The target is a DUF7147 domain-containing protein from Bacillales, possibly a single domain of it: MIQRFIELGQGYGDLFELCELMKTNHNRIHHTFVFVSEKDGNKVASVAVALKPVGESKFMPIYICREGIPYNPEKQSKRFEIFENAVKERDQLLITLEVKHSSIYVDPTLYYQYLIGVLRLYHYIPYLH

The starting binder is a nanobody, numbered sequentially along its chain and not by an antibody scheme: DVQLVESGGGLVQAGGSLGLSCAASGTIYRILLMGWYRQAPGKQREMVATSDIGGDTNYADSAKGRFTISRDNAKNTVYLQMNSLKPEDTAVYYCNYVILLRNRLLEEYWGQGTQVTVSS

Predicted starting complex, target first:
């Protein structure tokens, strides 16, 4: 089994692409996530969609828009609401996790290895053997 | 939608080399995974090598050190260089792709297979 984060970007166009992925692959959604992190006192969200494993390799893509959405539970941004509504429209559970900010890591590959570790620890994705 | 075309198979003597290629064409947005599998007569199909979108490669133990997977993203083509071939490498070789289509549907595709025969 291969588990891989696929970064889309931080703009509205990237968020709409993530929502289109959910729409087209509705029957293959494994989980949807919000990763909440903090930099310089400001909370930000990454939004992600993991699809069920595909093919002989059991390839599990996890599409992510990393740390581009302001996060405030008292007054969520329009971007957050777009993602949240797309998840709700497809009857998916949105899983919120507090995580470290990517700025702690020298390079994005290490950050995504950290996120894979978090998801495995909480049993949201299978362990590799 | 998507078609995979393999080439490069054939008959080779033990110790020889062959290069396989597999080109994808169609309504492709992104190729997430490329791979080679093989099936000998009376045996189950087995993974030989994979290369993911991030450049990570994986090899079966039987292929390590002798086979090299590579790719040309501009041509949507995956390659398998096979060196120091043995009769036990005799099989039909299949390419396999995991592809995100332009409509964002995630699908797996197989090539038709190419025969590799290694004579002793």
């Amino acid at each position: 089994m291969i588990q891989r984060f696929i970064e889309l970007g931080q703009g509205y166009g990237d968020l709409f692409e993530l929502c289109e992925l959910m729409k087209t692959n509705h029957n293959r959604i494994h989980h949807t996530f919000v990763f909440v992190s903090e930099k310089d006192g400001n909370k930000v969200a990454s939004v992600a969609v993991a699809l069920k494993p595909v093919g002989e390799s059991k390839f599990m893509p996890i599409y992510i828009c990393r740390e581009g959405i302001p996060y405030n539970p008292e007054k969520q941004s329009k971007r957050f609401e777009i993602f949240e509504n797309a998840v709700k429209e497809r009857d998916q559970l949105l899983i919120t996790l507090e995580v470290k900010h990517s700025s702690i890591y020298v390079d994005p590959t290490l950050y995504y290895q950290y996120l894979i570790g978090v998801l495995r620890l909480y049993h949201y994705i299978p362990y590799l053997h | 939608d998507v078609q995979l075309v393999e080439s490069g198979g054939g008959l080779v003597q033990a110790g020889g080399s062959l290069g396989l290629s597999c080109a994808a064409s169609g309504t492709i947005y992104r190729i997430l995974l490329m791979g080679w599998y093989r099936q000998a007569p009376g045996k189950q199909r087995e993974m030989v090598a994979t290369s993911d979108i991030g450049g990570d490669t994986n090899y079966a133990d039987s292929a390590k050190g002798r086979f090299t997977i590579s790719r040309d993203n501009a041509k949507n083509t995956v390659y398998l260089q096979m060196n120091s071939l043995k009769p036990e490498d005799t099989a039909v070789y299949y390419c396999n792709y995991v592809i995100l289509l332009r409509n964002r549907l995630l699908e797996e595709y197989w090539g038709q297979g190419t025969q590799v025969t290694v004579s002793s």

The site spans a helical face of the target (E17, E20, L21, T24, N25) with R28 just beyond it, a largely hydrophobic set of strand residues (I2, I6, L51, F59, P61, Y63) with R4 among them, and a loop from V54 to S57. The nanobody's CDR1 meets target I2, I6, E17 and F59. Its CDR3 reaches from the helix across the strands to the loop, and its framework residues Y37, R45 and W110 gather around target E56. All structures and binding effects described here are computed, and none is measured.

## Trial 1: V98S

V98S, in CDR3, comes out behind the starting design in the prediction. The valine rests against target V54 and F59, and with serine the binder has no reliable placement. A smaller, polar side chain probably covers this hydrophobic patch poorly. The starting design remains the current lead.

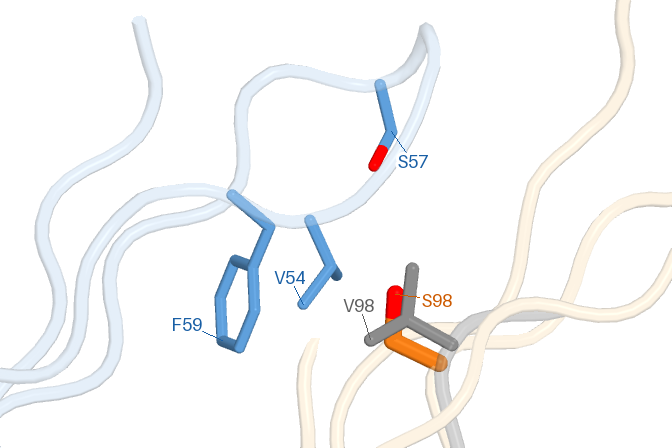
V98S beside target V54, S57 and F59, with the old side chain in gray, the new one in orange and target residues in blue. Only one of the repeated predictions is pictured each time, with dashes for its possible hydrogen bonds; the text goes by what most predictions agree on, which may be fewer bonds.

## Trial 2: R30V and R104D

R30V in CDR1 and R104D in CDR3 together fall behind in the prediction and are dropped. Binder R30 only grazes the target, whereas R104 forms a salt bridge with target E17, lies against L21 and T24, and makes a backbone hydrogen bond to N25. The variant's pose is uncertain. Aspartate may be repelled by target E17 and E20, but the effects of the two mutations cannot be separated.

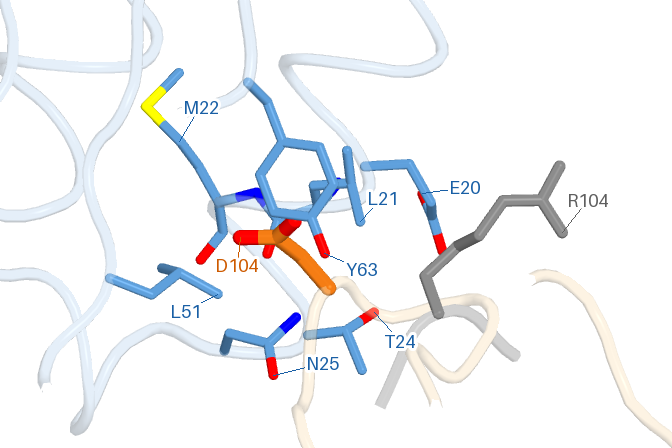
R104D, with the variant laid onto the earlier design's pose, near target E20, L21, T24 and N25.

## Trial 3: L106W

The prediction puts the CDR3 mutation L106W behind the current lead. The leucine fits against target L51, V54 and P61 while its backbone hydrogen-bonds to N25. Tryptophan yields no convincing complex. It is hydrophobic too, so the likely difficulty is fitting its broad, rigid ring into this space.

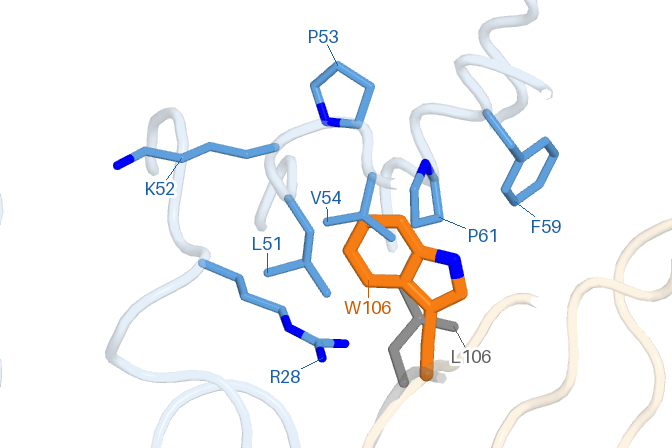
L106W among target R28, L51, V54, F59 and P61.

## Trial 4: G54D

G54D, in CDR2, comes out behind in the prediction. The glycine just brushes target R4, so an aspartate might be expected to find a charge partner there, yet the variant cannot be placed with confidence. The contacts do not explain the loss.

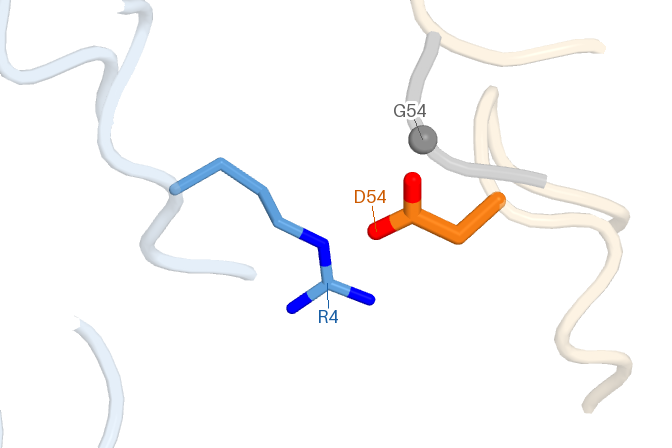
G54D near target R4.

## Trial 5: G54P

At the same binder position, G54P finishes level with the current lead in the prediction and is not kept. The glycine's faint contact with target R4 goes, and proline makes no lasting contact of its own. Neither that touch nor glycine's flexibility seems essential.

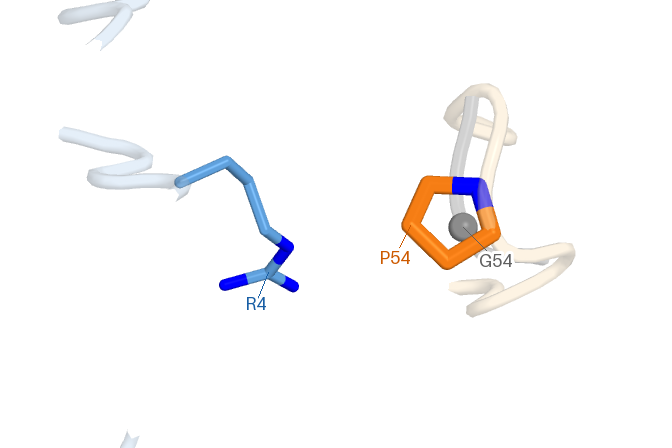
G54P near target R4.

## Trial 6: N103Y

The CDR3 mutation N103Y leaves the prediction about unchanged, and N103 stays. Asparagine and tyrosine both hydrogen-bond to target T24 through their backbone. That bond needs no particular side chain, which probably explains why a much larger one makes so little difference.

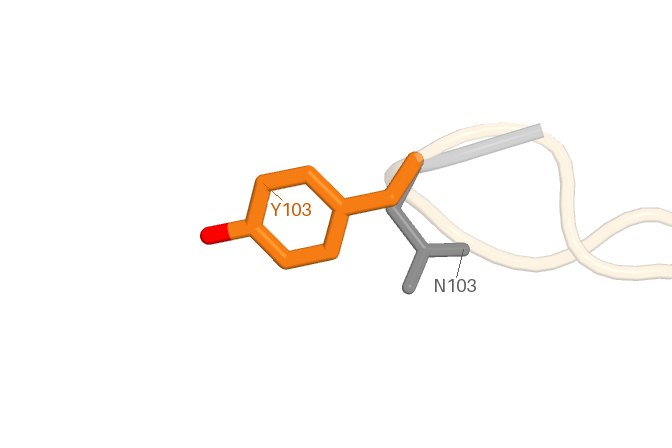
N103Y, with no target residue close enough to be drawn.

## Trial 7: L105E

L105E, also in CDR3, ties with the current lead in the prediction and is not carried forward. Glutamate leans on target T24 as leucine does, and binder Y37 gains a hydrogen bond to the backbone of target S57. Tolerance of a charge suggests that position 105 is partly exposed to solvent.

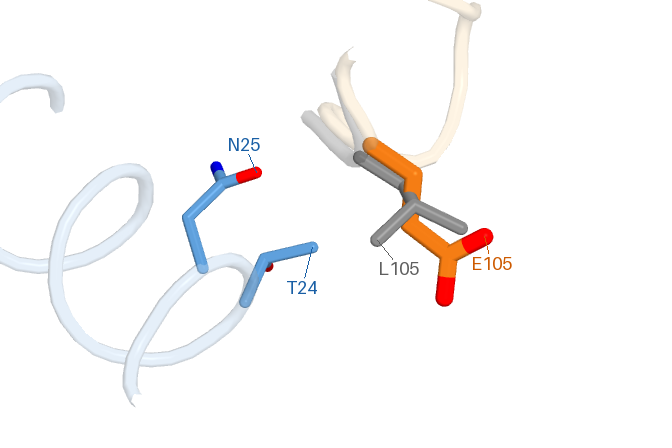
L105E beside target T24 and N25.

## Trial 8: L33E and R104N

With L33E in CDR1 and R104N in CDR3, the design comes out behind in the prediction. Binder L33 covers target I2 and F59, and R104 spans the target helix from E17 to N25; no dependable pose emerges for their replacements. A charge on a hydrophobic patch could be costly, as could asparagine's shorter reach.

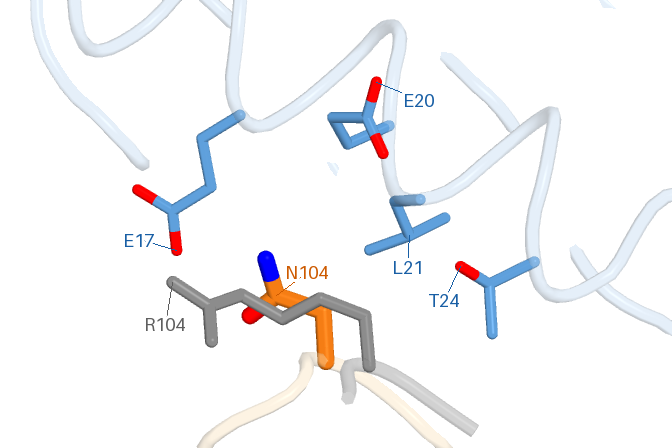
R104N facing target E17, E20, L21 and T24.

## Trial 9: V98T and L106W

The CDR3 pair V98T and L106W lands behind the current lead in the prediction. Both original residues make hydrophobic contacts around target V54, and the variant has no trustworthy placement. L106W already loses alone and may account for the result, so the effect of threonine's hydroxyl near target F59 remains unknown.

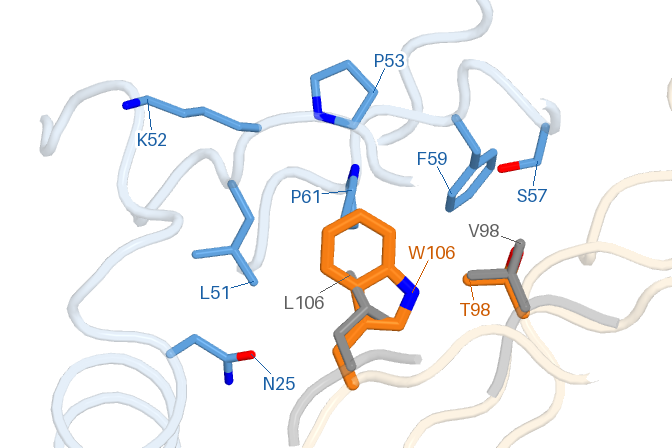
L106W and V98T with target N25, L51, S57, F59 and P61.

## Trial 10: L33Y and R104T

Combining L33Y with R104T leaves the design behind in the prediction. No clear pose shows what becomes of the old contacts. Tyrosine may be too bulky where leucine meets target I2 and F59, or threonine too short to replace arginine against target L21 and T24. The trial isolates neither.

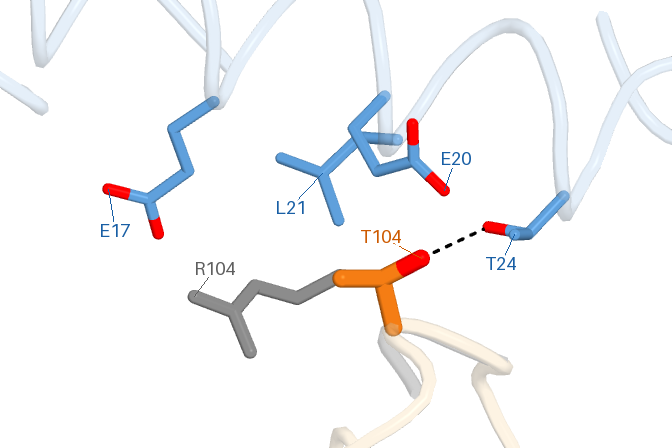
R104T facing target E17, E20, L21 and T24.

## Trial 11: R104L

R104L on its own comes out ahead in the prediction and becomes the current lead. The salt bridge to target E17 and the contact with T24 disappear. Leucine instead sits against target E20 and L21 and keeps the backbone hydrogen bond to N25, while binder Y37 gains a hydrogen bond to the backbone of target S57.

The arginine's charge is therefore dispensable, and a nonpolar side chain seems to suit the helix surface around target L21. The aspartate, asparagine and threonine tried earlier offer less nonpolar surface, although each comes with a second mutation.

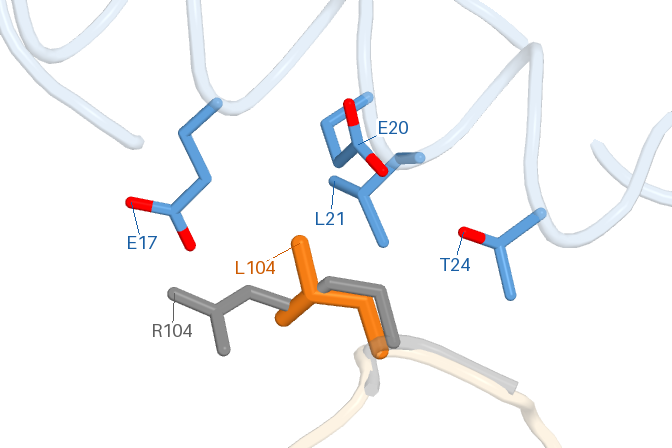
R104L facing target E17, E20, L21 and T24.

## Trial 12: L32G and V98L

L32G in CDR1 and V98L in CDR3 fall far behind the new lead in the prediction. Binder L32 touches target I6 and F59, and V98 touches target V54 and F59, so both mutations alter the surroundings of the same aromatic ring. The variant's position is unresolved. Glycine may leave a gap and loosen CDR1, while the longer leucine may crowd its neighbours.

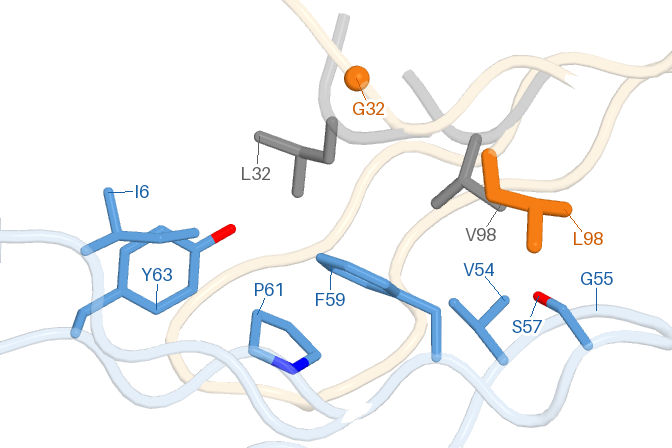
L32G and V98L, with the variant laid onto the earlier design's pose, near target I6, V54, F59 and P61.

## Trial 13: L105Q

The prediction places L105Q level with the current lead, so L105 stays. Glutamine preserves the contact with target T24 and adds a hydrogen bond to its backbone. An exposed hydrogen bond may gain little because it replaces one to water, which fits the similar indifference to glutamate here.

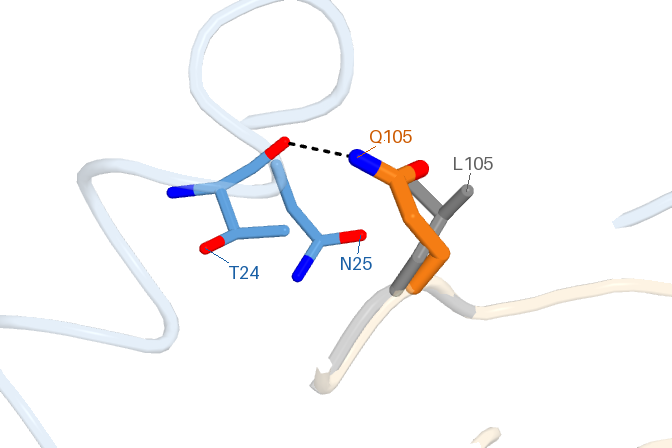
L105Q beside target T24 and N25.

## Trial 14: M34V and L106E

M34V in CDR1 and L106E in CDR3 come out far ahead in the prediction, and both join R104L in the current lead. Binder position 34 has no stable target contact before or after. At 106, glutamate gives up leucine's contacts with target L51 and P61 but retains V54 and the backbone hydrogen bond to N25. It also lies along target R28, forms a salt bridge with it, and hydrogen-bonds to Y63.

Elsewhere, binder R30 gains a salt bridge with target E17, and binder E108 gains hydrogen bonds to target S57. Binder Y37 lets go of target E56 and S57, and binder V98 of target V54. Pairing a carboxylate with the polar groups bordering the hydrophobic patch is a plausible source of the gain, but M34V could contribute by reshaping the binder internally.

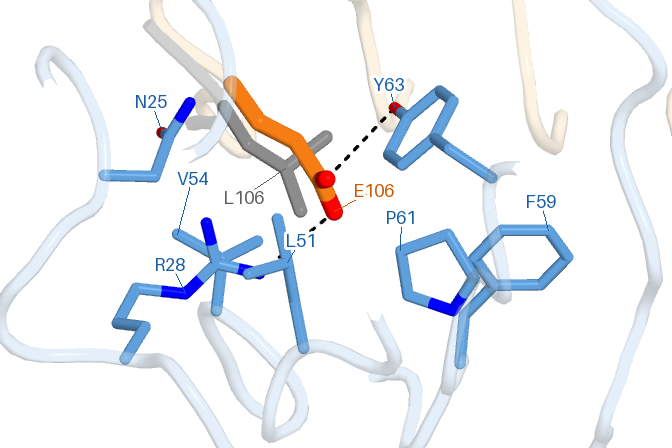
L106E among target N25, R28, L51, V54, P61 and Y63.

## Trial 15: E108H

E108H, in CDR3, comes out behind in the prediction. The glutamate lies against target G55 and hydrogen-bonds to the backbone of E56 and S57 and to the S57 side chain. Histidine only rests on target V54, and binder E106 loses its packing against target R28. New contacts from binder R30 to target E7, and from binder D52 and I53 to target R4, do not compensate. The target loop appears to prefer a carboxylate that can accept its hydrogen bonds.

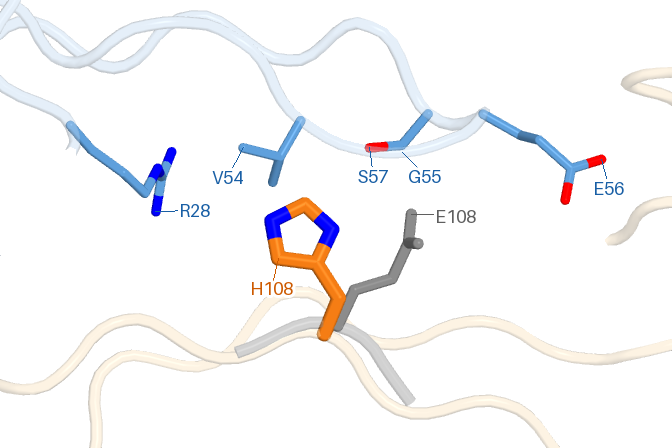
E108H with target R28, V54, G55, E56 and S57.

## Trial 16: G55P

G55P, in the binder's CDR2, draws level in the prediction and is not adopted. The glycine has no persistent contact, and proline only skims target R4. Binder D52, I53 and E108 gain packing against target F59, I6 and S57 respectively, while binder L33, L105 and E106 lose their links to target I2, T24 and Y63. These shifts may roughly cancel.

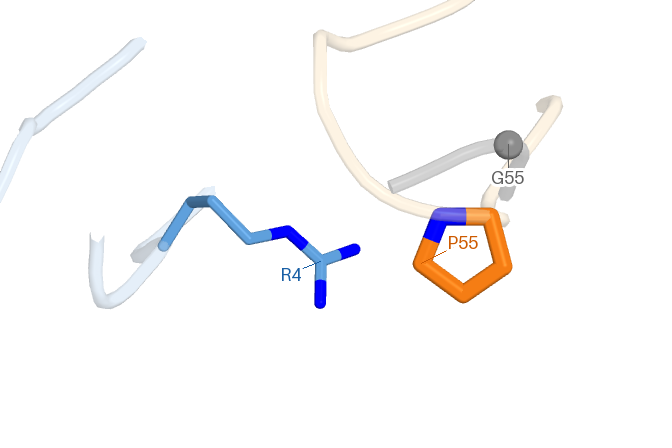
Binder G55P near target R4.

## Trial 17: E106Y

E106Y drops the design far behind the current lead in the prediction. Tyrosine lies against target L51, V54 and P61, much as the original leucine does, and makes hydrogen bonds involving backbone atoms with N25, R28 and F59. However, the salt bridge to target R28 and the hydrogen bond to Y63 are gone. Because binder V34 is unchanged, this trial shows that the glutamate matters in the current lead, probably for its charge. Bulk may also hurt, as suspected for tryptophan.

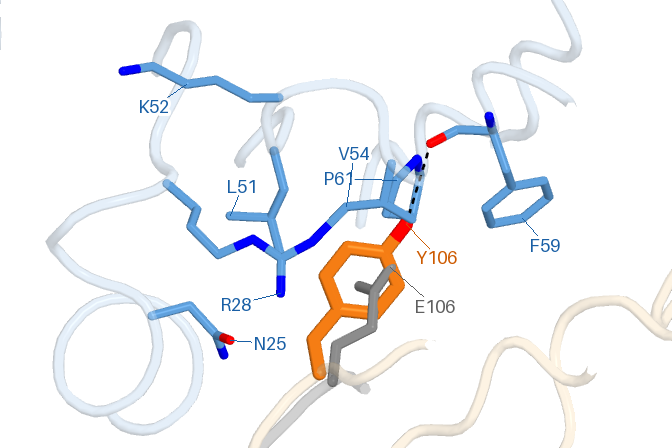
E106Y among target N25, R28, L51, V54, F59 and P61.

## Trial 18: G54I

In the prediction, the CDR2 mutation G54I ends up behind the current lead. Isoleucine presses against target R4, which glycine hardly reaches, and binder D52 gains packing there too. The added contacts do not account for the loss. With aspartate also behind and proline level, nothing tried here improves on glycine.

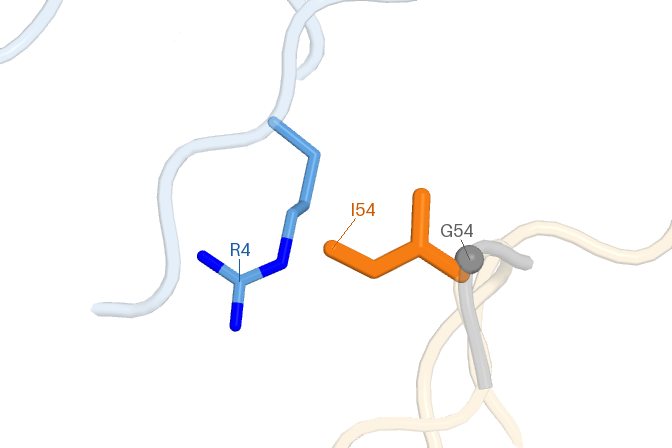
G54I near target R4.

## The final design

The best design carries M34V, R104L and L106E: DVQLVESGGGLVQAGGSLGLSCAASGTIYRILLVGWYRQAPGKQREMVATSDIGGDTNYADSAKGRFTISRDNAKNTVYLQMNSLKPEDTAVYYCNYVILLRNLLEEEYWGQGTQVTVSS

It comes out far ahead of the starting design in the prediction, and its interface is modelled with moderate confidence.

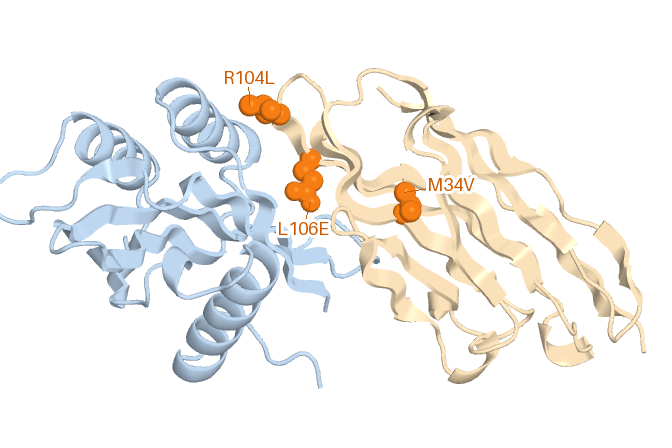
The whole final complex, with the target in pale blue, the binder in pale orange and side chains that differ from the start as orange spheres.

## What this target wants

The predictions favor a CDR3 that combines nonpolar and acidic side chains. Leucines at binder positions 100 and 104 cover target L21, glutamate at 106 pairs with target R28 and Y63, and glutamate at 108 hydrogen-bonds to the target loop at E56 and S57. The binder backbone at 104 and 106 holds target N25. Valine at 34 accompanies these choices but is never tested alone.

Around this centre, the modelled interface keeps binder L32 and L33 on target F59, binder Y29 and R30 on target E17, binder R45 and W110 on target E56, and binder D52 in a salt bridge with target R4. Binder positions 55, 103 and 105 accept the replacements tried without predicted benefit.

The predictions disfavor large aromatics at binder position 106, histidine at 108, serine in place of valine at 98, and aspartate or isoleucine at 54. On the weaker evidence of paired mutations, they also argue against short polar residues at 104 and against replacing the leucines at 32 and 33.